Q: The target is Protein EXORDIUM-like 6 (EXL6) from Arabidopsis thaliana.

Target sequence: REPPSQIPNGTLDLSLLWYGQFTPTQKERVHDFIESLNFDAKEGLDPKVSAWWKVVESYQERFEVKDIYRQKKSNRTVAPRIKVKVVRSYVDEKMKYGKELTMGNGEKLVETAIGNMSKVVPVVLLSAQVRAHGVGFCDGTCQHNALAKIKGQKEPRRYIMVSNPEVECPGECAWPFHTADKGPRGMTYQPASGEVGADALVIQLATGLADLATNPDLTKSLFKSETTPYNDDVKKNHESSSMYIVDPATKCTRVFGSGAFPGFTGRIRVDPITGGAFNSHGINHLKFLIPSIWDPKTKSCWTPM

Starting minibinder: SPEESKLWYLKMEIYFLETFIKYLEELVREAEELGDPEMIKFAERALEMLEKMIKVLEEALKELKGTGDPEVEEAKEKLEELKKRIEELRKKLEELKE

Computed backbone of the complex, before any changes:
């Protein structure tokens, strides 16, 4: 009865488009984070980035199957695994459409990221000097999950656009690596990578990937709200009869550890040598600070710590 | 070793706790000067969370105490120091709420 997932064969193939200029650290950090989603070895340090991703995967539960003719207990729901791969990485340092993107130019970048690949999810990453209009960045949103009409295709295509969290609205999109713009300022921390723009980018990409994987068609609503959890003004830009879809990661905005509340990250760790804040581990002993995601089994924001 | 890794991560949580207590000590001092009820509310909620974290860290350190490691005893002493600072902050906040 439910339509099939848009993530066929348990794989999420990403086509990254880097729009503008990015540091080597930003590029490495994003790639290392994506690889860390798949890293589920027994060895290594806990909590793992992949443990967070397993909560995301659990949203893809298949039919509960009761087998009344078997004596074994085999009626568990098993979520399919989602392996995340970068299948293309395209860099537009010259910024073909300039530093001020319209919605239409953004969709053309999506079209470029898709190319001739029928089963990819395009991810457009905006550099620090780029402004994208009409998507709500700096007005309640730091990453954008949407549909784009693609020439020669009957159905619109899903994409993620990630804001430039270091420069445009860092108090909203780079917290806790920058003082918050609204509410209690709270304590700030150093990014584990040494670059605010790299670690904040991972936070927003993680949110976008989790929201995409848990609502791949943008047609399911796990939560409805007249506002988002971190921006009460979002409703001003929509019709009053509409409810906003609040996806599972967006619902847990600014929650990084257990016991979080506005201005407090919750329980995390700080490396006393580097000052870097983190709550999870990925490949190569890398430390990441990743956002929470709503866990429907516990009815709370799942935190790595 | 697994035990050395656990101790190292407990130290990083204790360091997180220490840095936030320092921040909160400054916030409470500012709240006292300004009389800002929102700062008092934030400090109250933050203290509640820090008190819970102290208990979690104390329990985790007890699991390591049988090793005889002087670094474990050092961490326990640091945590006891932080506990006293939290108690002092609690007293100051109760005075500000009167």
């Amino acid at each position: 009865r439910e339509p099939p997932s848009q993530i066929p064969n348990g794989t999420l193939d990403l086509s990254l488009l880097w729009y503008g200029q990015f540091t080597p650290t930003q590029k490495e950090r994003v790639h290392d984070f994506i690889e860390s989603l798949n890293f589920d070895a027994k060895e290594g340090l806990d909590p793992k980035v992949s443990a967070w991703w397993k909560v995301v995967e659990s949203y893809q539960e298949r039919f509960e199957v009761k087998d009344i003719y078997r004596q074994k207990k085999s009626n568990r729901t098993v979520a399919p695994r989602i392996k995340v791969k970068v299948v293309r990485s395209y860099v537009d340092e010259k910024m073909k459409y300039g530093k001020e993107l319209t919605m239409g130019n953004g969709e053309k970048l999506v079209e470029t990221a898709i190319g001739n690949m029928s089963k990819v999810v395009p991810v457009v990453l905006l550099s620090a000097q780029v402004r994208a209009h009409g998507v709500g960045f700096c007005d309640g949103t730091c990453q954008h999950n949407a549909l784009a009409k693609i020439k020669g295709q009957k159905e619109p295509r899903r994409y993620i656009m990630v804001s430039n969290p270091e420069v445009e609205c860092p108090g909203e999109c780079a917290w806790p690596f920058h003082t918050a713009d609204k509410g209690p300022r709270g304590m700030t921390y150093q990014p584990a990578s040494g670059e605010v723009g790299a670690d904040a980018l991972v936070i927003q990409l993680a949110t976008g990937l989790a929201d995409l994987a848990t609502n791949p068609d943008l047609t399911k609503s796990l939560f409805k709200s007249e506002t988002t959890p971190y921006n009460d003004d979002v409703k001003k830009n929509h019709e009053s009869s509409s409810m906003y879809i609040v996806d599972p990661a967006t619902k847990c905005t600014r929650v990084f550890g257990s016991g979080a509340f506005p201005g407090f990250t919750g329980r995390i760790r700080v490396d006393p040598i580097t000052g870097g804040a983190f709550n999870s581990h990925g490949i190569n002993h890398l430390k990441f600070l990743i956002p929470s995601i709503w866990d429907p089994k516990t009815k709370s924001c799942w935190t790595p710590m | 070793s697994p035990e050395e890794s656990k101790l190292w991560y407990l130290k990083m949580e204790i360091y997180f706790l220490e840095t936030f207590i320092k921040y909160l000590e400054e916030l409470v001092r500012e709240a006292e000067e300004l009389g800002d009820p929102e700062m008092i509310k934030f400090a109250e909620r933050a203290l509640e969370m820090l008190e819970k974290m102290i208990k979690v860290l104390e329990e985790a350190l007890k699991e390591l105490k049988g090793t005889g490691d002087p670094e474990v005893e050092e961490a326990k002493e640091k945590l006891e120091e932080l506990k006293k600072r939290i108690e002092e902050l609690r007293k100051k906040l109760e005075e500000l709420k009167e």

A: All structures and binding changes here are computed predictions, not laboratory measurements.

Q: Is the candidate with binder swaps F20E and M53E worth pursuing?

A: No, it is predicted to bind far worse. In the starting binder, Phe20 on helix 1 rests against target Met187 and Phe264, while Met53 on helix 2 grazes target Phe264 and Arg267. With both glutamates, no reliable pose emerges. Burying charge near this greasy patch may be costly, though neither swap is isolated. The start remains our reference for comparison.

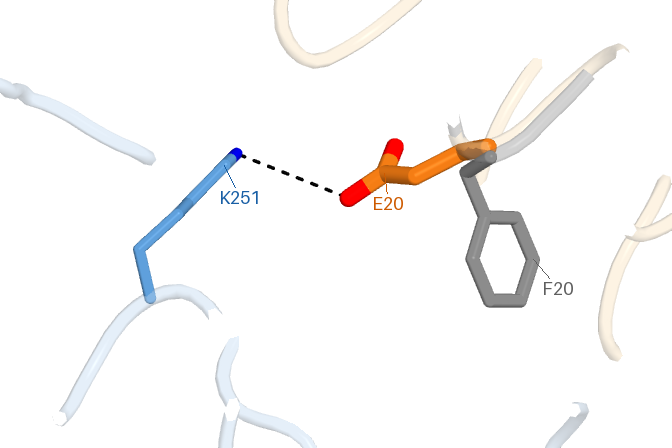
F20E near target Lys251, with the reference overlaid on the candidate's pose; the old side chain is gray, the new orange and target residues blue. These views use one predicted model apiece and draw its polar contacts as dashes; the description keeps to bonds found in a majority of the models.

Q: Is R45I with M53S a neutral change?

A: No, it is strongly detrimental in the prediction. On helix 2, binder Arg45 lies against target Phe261, and Met53 makes only slight contact. The candidate cannot be placed with confidence, so its contacts don't reveal which swap matters.

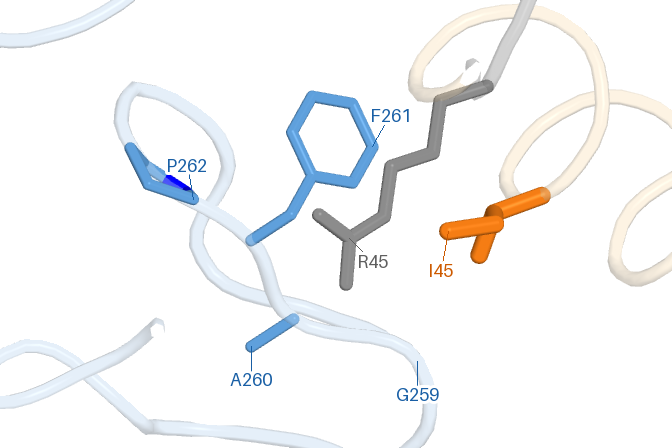
R45I beside target Gly259, Ala260, Phe261 and Pro262.

Q: Do M53L and V56E make this a weaker binder?

A: Not weaker; stronger, in fact, as modelled. Both helix 2 positions start out just brushing target Arg267. Now binder Leu53 packs against it and Glu56 forms a salt bridge with it, plausibly satisfying both the arginine's hydrocarbon stem and its charged tip. This candidate becomes the reference.

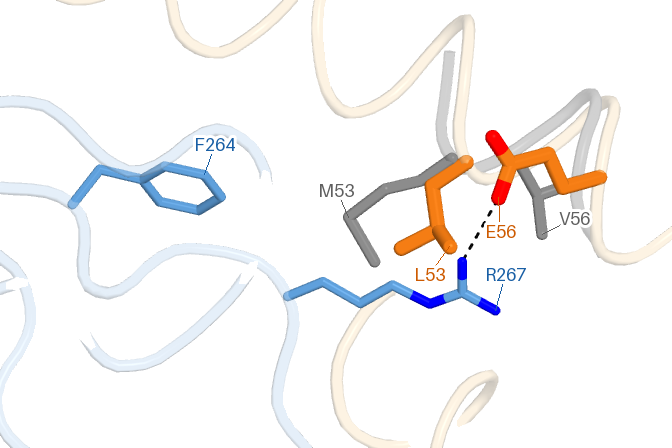
M53L and V56E with target Phe264 and Arg267.

Q: Is the M12D and E13Y candidate worth pursuing?

A: No, its predicted binding is far worse. On helix 1, binder Met12 contacts target Arg269, Phe278 and Lys287, and its backbone hydrogen-bonds to that of target Val270. Binder Glu13 forms salt bridges with target Arg267 and Arg269. The candidate has no dependable pose, perhaps because tyrosine lacks that charge and aspartate offers little packing surface.

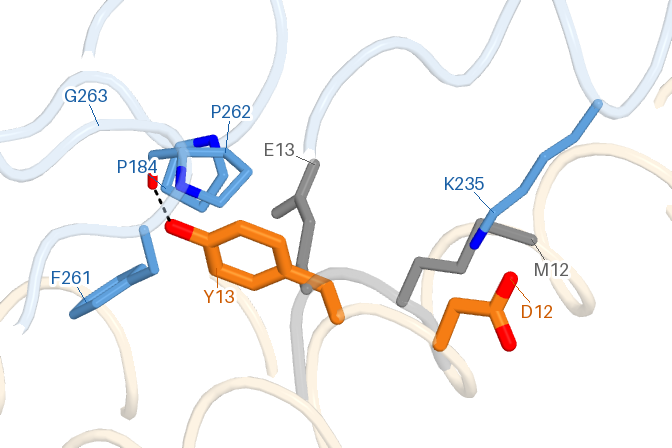
M12D and E13Y, with the reference overlaid on the candidate's pose, near target Pro184, Lys235 and Phe261.

Q: Is F20Y with E30Y neutral for binding?

A: No, it is predicted to be detrimental, and the binder sits differently. Its Tyr20 keeps target Met187 but trades Phe264 for Thr188 and Tyr189, hydrogen-bonding to the Thr188 backbone. Further along helix 1, Glu30's salt bridge to target Arg185 disappears, and Tyr30 lies against target Val270 and Pro272. Losing that bridge may help shift the pose.

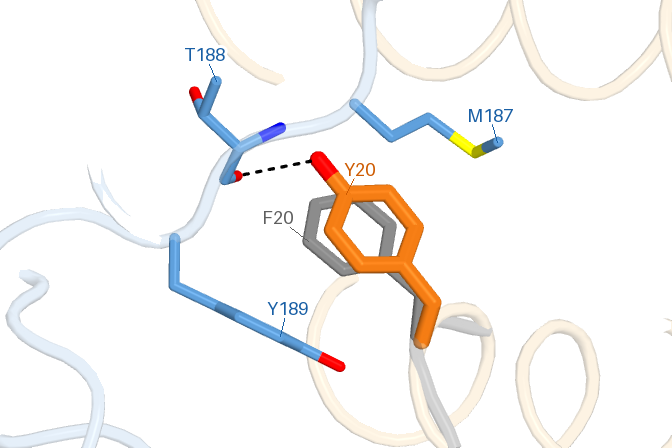
F20Y, with the reference overlaid on the candidate's pose, beside target Met187, Thr188 and Tyr189.

Q: Does E13M alone weaken binding?

A: Yes, the computed binding is far weaker. The swap removes binder Glu13, which pairs with target Arg267 and Arg269 and touches Met305, and no trustworthy pose remains. Methionine is similarly flexible but uncharged, suggesting that negative charge is what counts here.

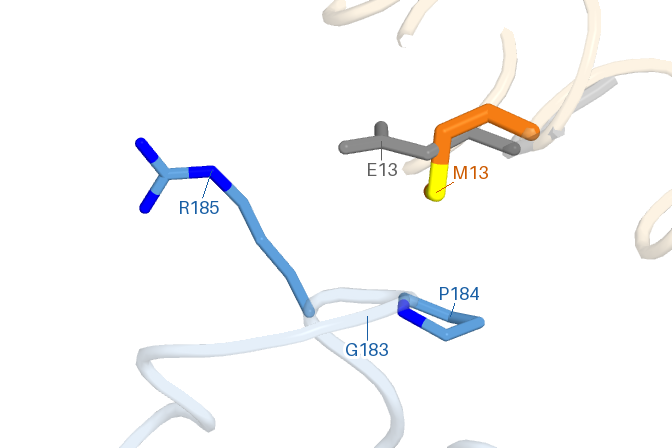
E13M, with the reference overlaid on the candidate's pose, near target Gly183, Pro184 and Arg185.

Q: Is T19I with F20W worth taking further?

A: Yes, it is predicted to bind better. On helix 1, binder Thr19 hardly reaches target Met187 and Val270, whereas Ile19 packs against both and Tyr189. Binder Trp20 keeps the contacts with target Met187 and Phe264 and adds a hydrogen bond to Tyr189. Together they probably cover this hydrophobic patch more fully, and both join the reference.

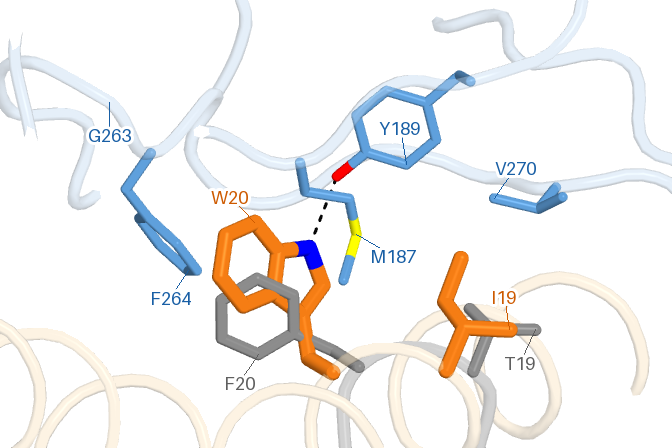
T19I and F20W among target Met187, Tyr189, Phe264 and Val270.

Q: Is M12E a neutral swap?

A: No, it is modelled as beneficial. Like methionine, binder Glu12 contacts target Arg269, Val270 and Phe278 and keeps the backbone hydrogen bond. It gives up packing on target Asp271 and Pro272 but gains a salt bridge to Lys287, which seems to outweigh the nearby like charge of Asp271. The swap is carried forward.

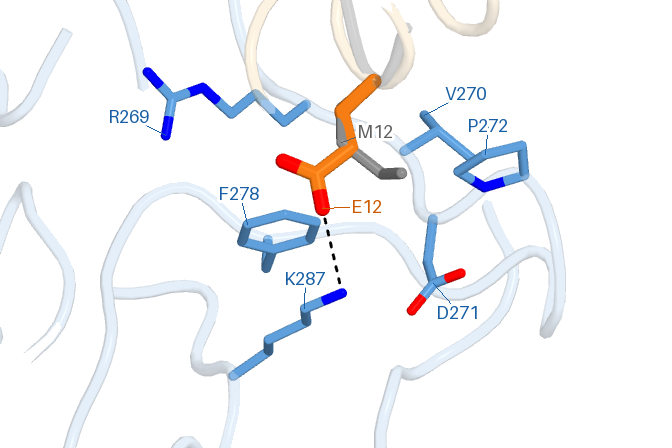
M12E with target Arg269, Val270, Asp271, Phe278 and Lys287.

Q: Would F16W with F42M give a weaker binder?

A: Yes, a far weaker one by prediction. Binder Phe16 on helix 1 nestles among target Tyr189, Phe264, Arg267, Ile268 and Val270, while Phe42 on helix 2 covers target Pro184, Gly186, Phe261 and Gly263. The candidate finds no convincing placement. Tryptophan may be too bulky, or methionine a poor substitute for a flat ring.

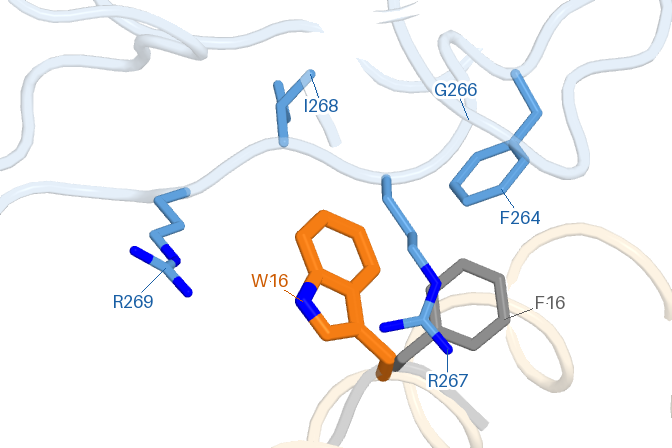
F16W, with the reference overlaid on the candidate's pose, near target Phe264, Arg267 and Ile268.

Q: Is W20I with M49S worth pursuing?

A: Not for binding, which is predicted to be about unchanged. Binder Ile20 still touches target Met187 and Phe264 but lacks the hydrogen bond to Tyr189. On helix 2, Met49 contacts target Gly259, Phe261 and Phe264, whereas Ser49 reaches only Phe264. The contacts don't explain why these losses cost so little. The reference stands.

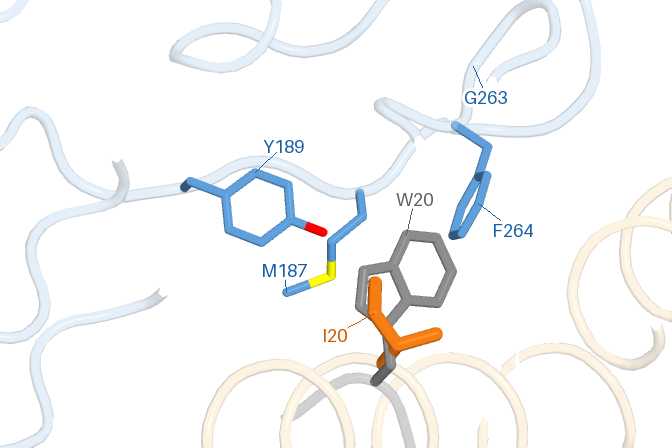
W20I beside target Met187, Tyr189 and Phe264.

Q: Is M49Y neutral as far as binding goes?

A: Yes, roughly neutral as computed. Binder Tyr49 keeps target Gly259 and Phe264, loses Phe261, reaches Arg267 and hydrogen-bonds to Ser258. The new bonds may only repay the cost of taking its hydroxyl out of water. The reference keeps Met49.

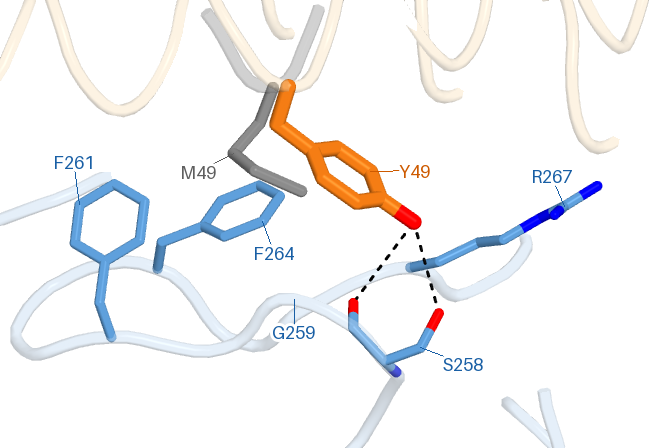
M49Y with target Ser258, Gly259, Phe264 and Arg267.

Q: Do S5V and M49F weaken the binder?

A: No, they are expected to strengthen binding. Binder Ser5 has no steady contact, and Val5 only skims target Leu45. Binder Phe49 keeps target Gly259 and Phe264 and exchanges Phe261 for Arg267, while binder Glu13 loses its bridge to target Arg269. A nonpolar ring may suit this spot, but neither swap can be credited alone. Both enter the reference.

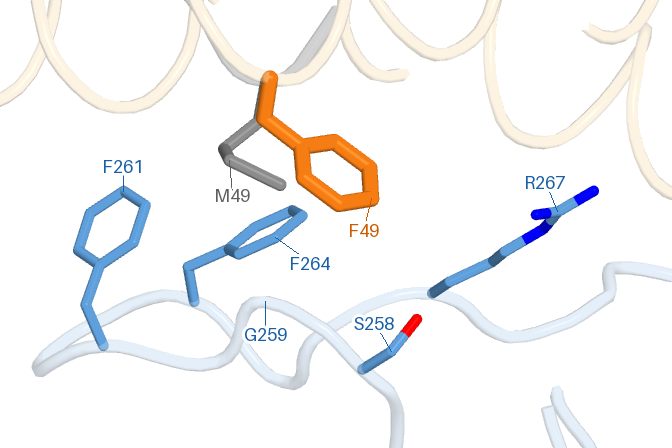
M49F with target Gly259, Phe261, Phe264 and Arg267.

Q: Is W20Y with L57I worth adopting?

A: Not for binding; the prediction is about the same. Binder Tyr20 holds target Met187 and Phe264 without the hydrogen bond to Tyr189, and position 57 on helix 2 loses its faint contact with target Arg267. Neither swap is kept. Tyrosine's acceptability here hints that E30Y drives the earlier F20Y candidate's decline, though the backgrounds differ.

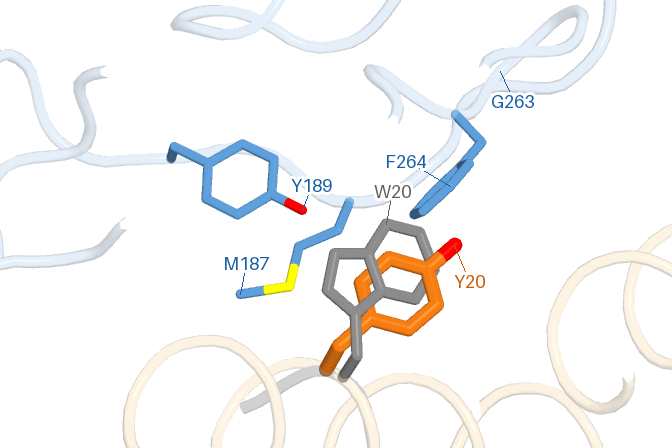
W20Y beside target Met187, Tyr189 and Phe264.

Q: Is A46V a neutral change?

A: Yes, it is predicted to be essentially neutral. On helix 2, binder Ala46 scarcely meets target Phe261, while Val46 packs against it. Losses elsewhere, including binder Ile19's contact with target Tyr189, may offset that gain. The reference is unchanged.

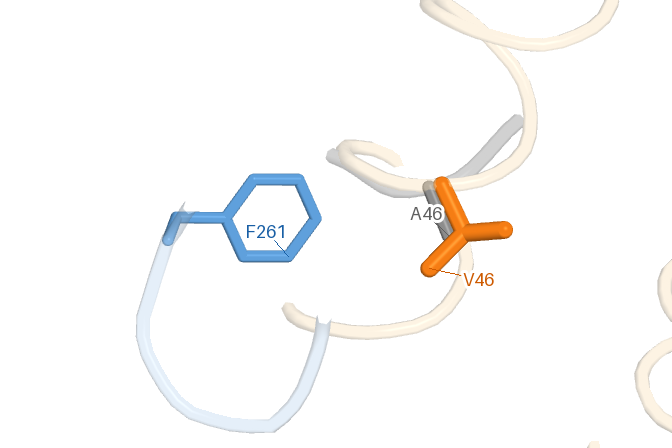
A46V next to target Phe261.

Q: Which candidate is best overall?

A: The one carrying S5V, M12E, T19I, F20W, M49F, M53L and V56E. It has a confidently modelled interface and is predicted to bind far better than the start.

Its sequence: SPEEVKLWYLKEEIYFLEIWIKYLEELVREAEELGDPEMIKFAERALEFLEKLIKELEEALKELKGTGDPEVEEAKEKLEELKKRIEELRKKLEELKE

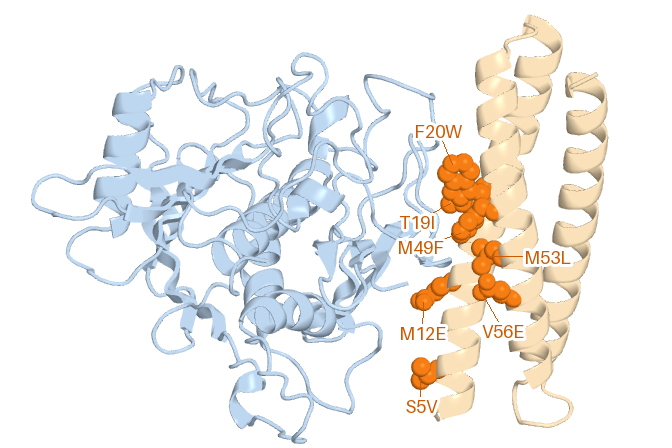
The final complex, with the target pale blue, the binder pale orange and side chains differing from the start as orange spheres.

Q: What does this target want from a binder?

A: The predictions favor a hydrophobic face bordered by acidic side chains. Binder Phe16, Ile19, Trp20 and Tyr23 cover the patch around target Met187, Tyr189 and Phe264, while binder Phe42, Phe49 and Leu53 extend the packing along helix 2. Binder Glu12 pairs with target Lys287, Glu13 and Glu56 with target Arg267, and Glu30 with target Arg185.

Binder positions 20 and 49 appear to accept several uncharged side chains. The clearest thing to avoid is removing the charge at position 13. Paired swaps also argue, less specifically, against glutamate at 20 and 53, or disturbing binder Phe16, Glu30, Phe42 and Arg45.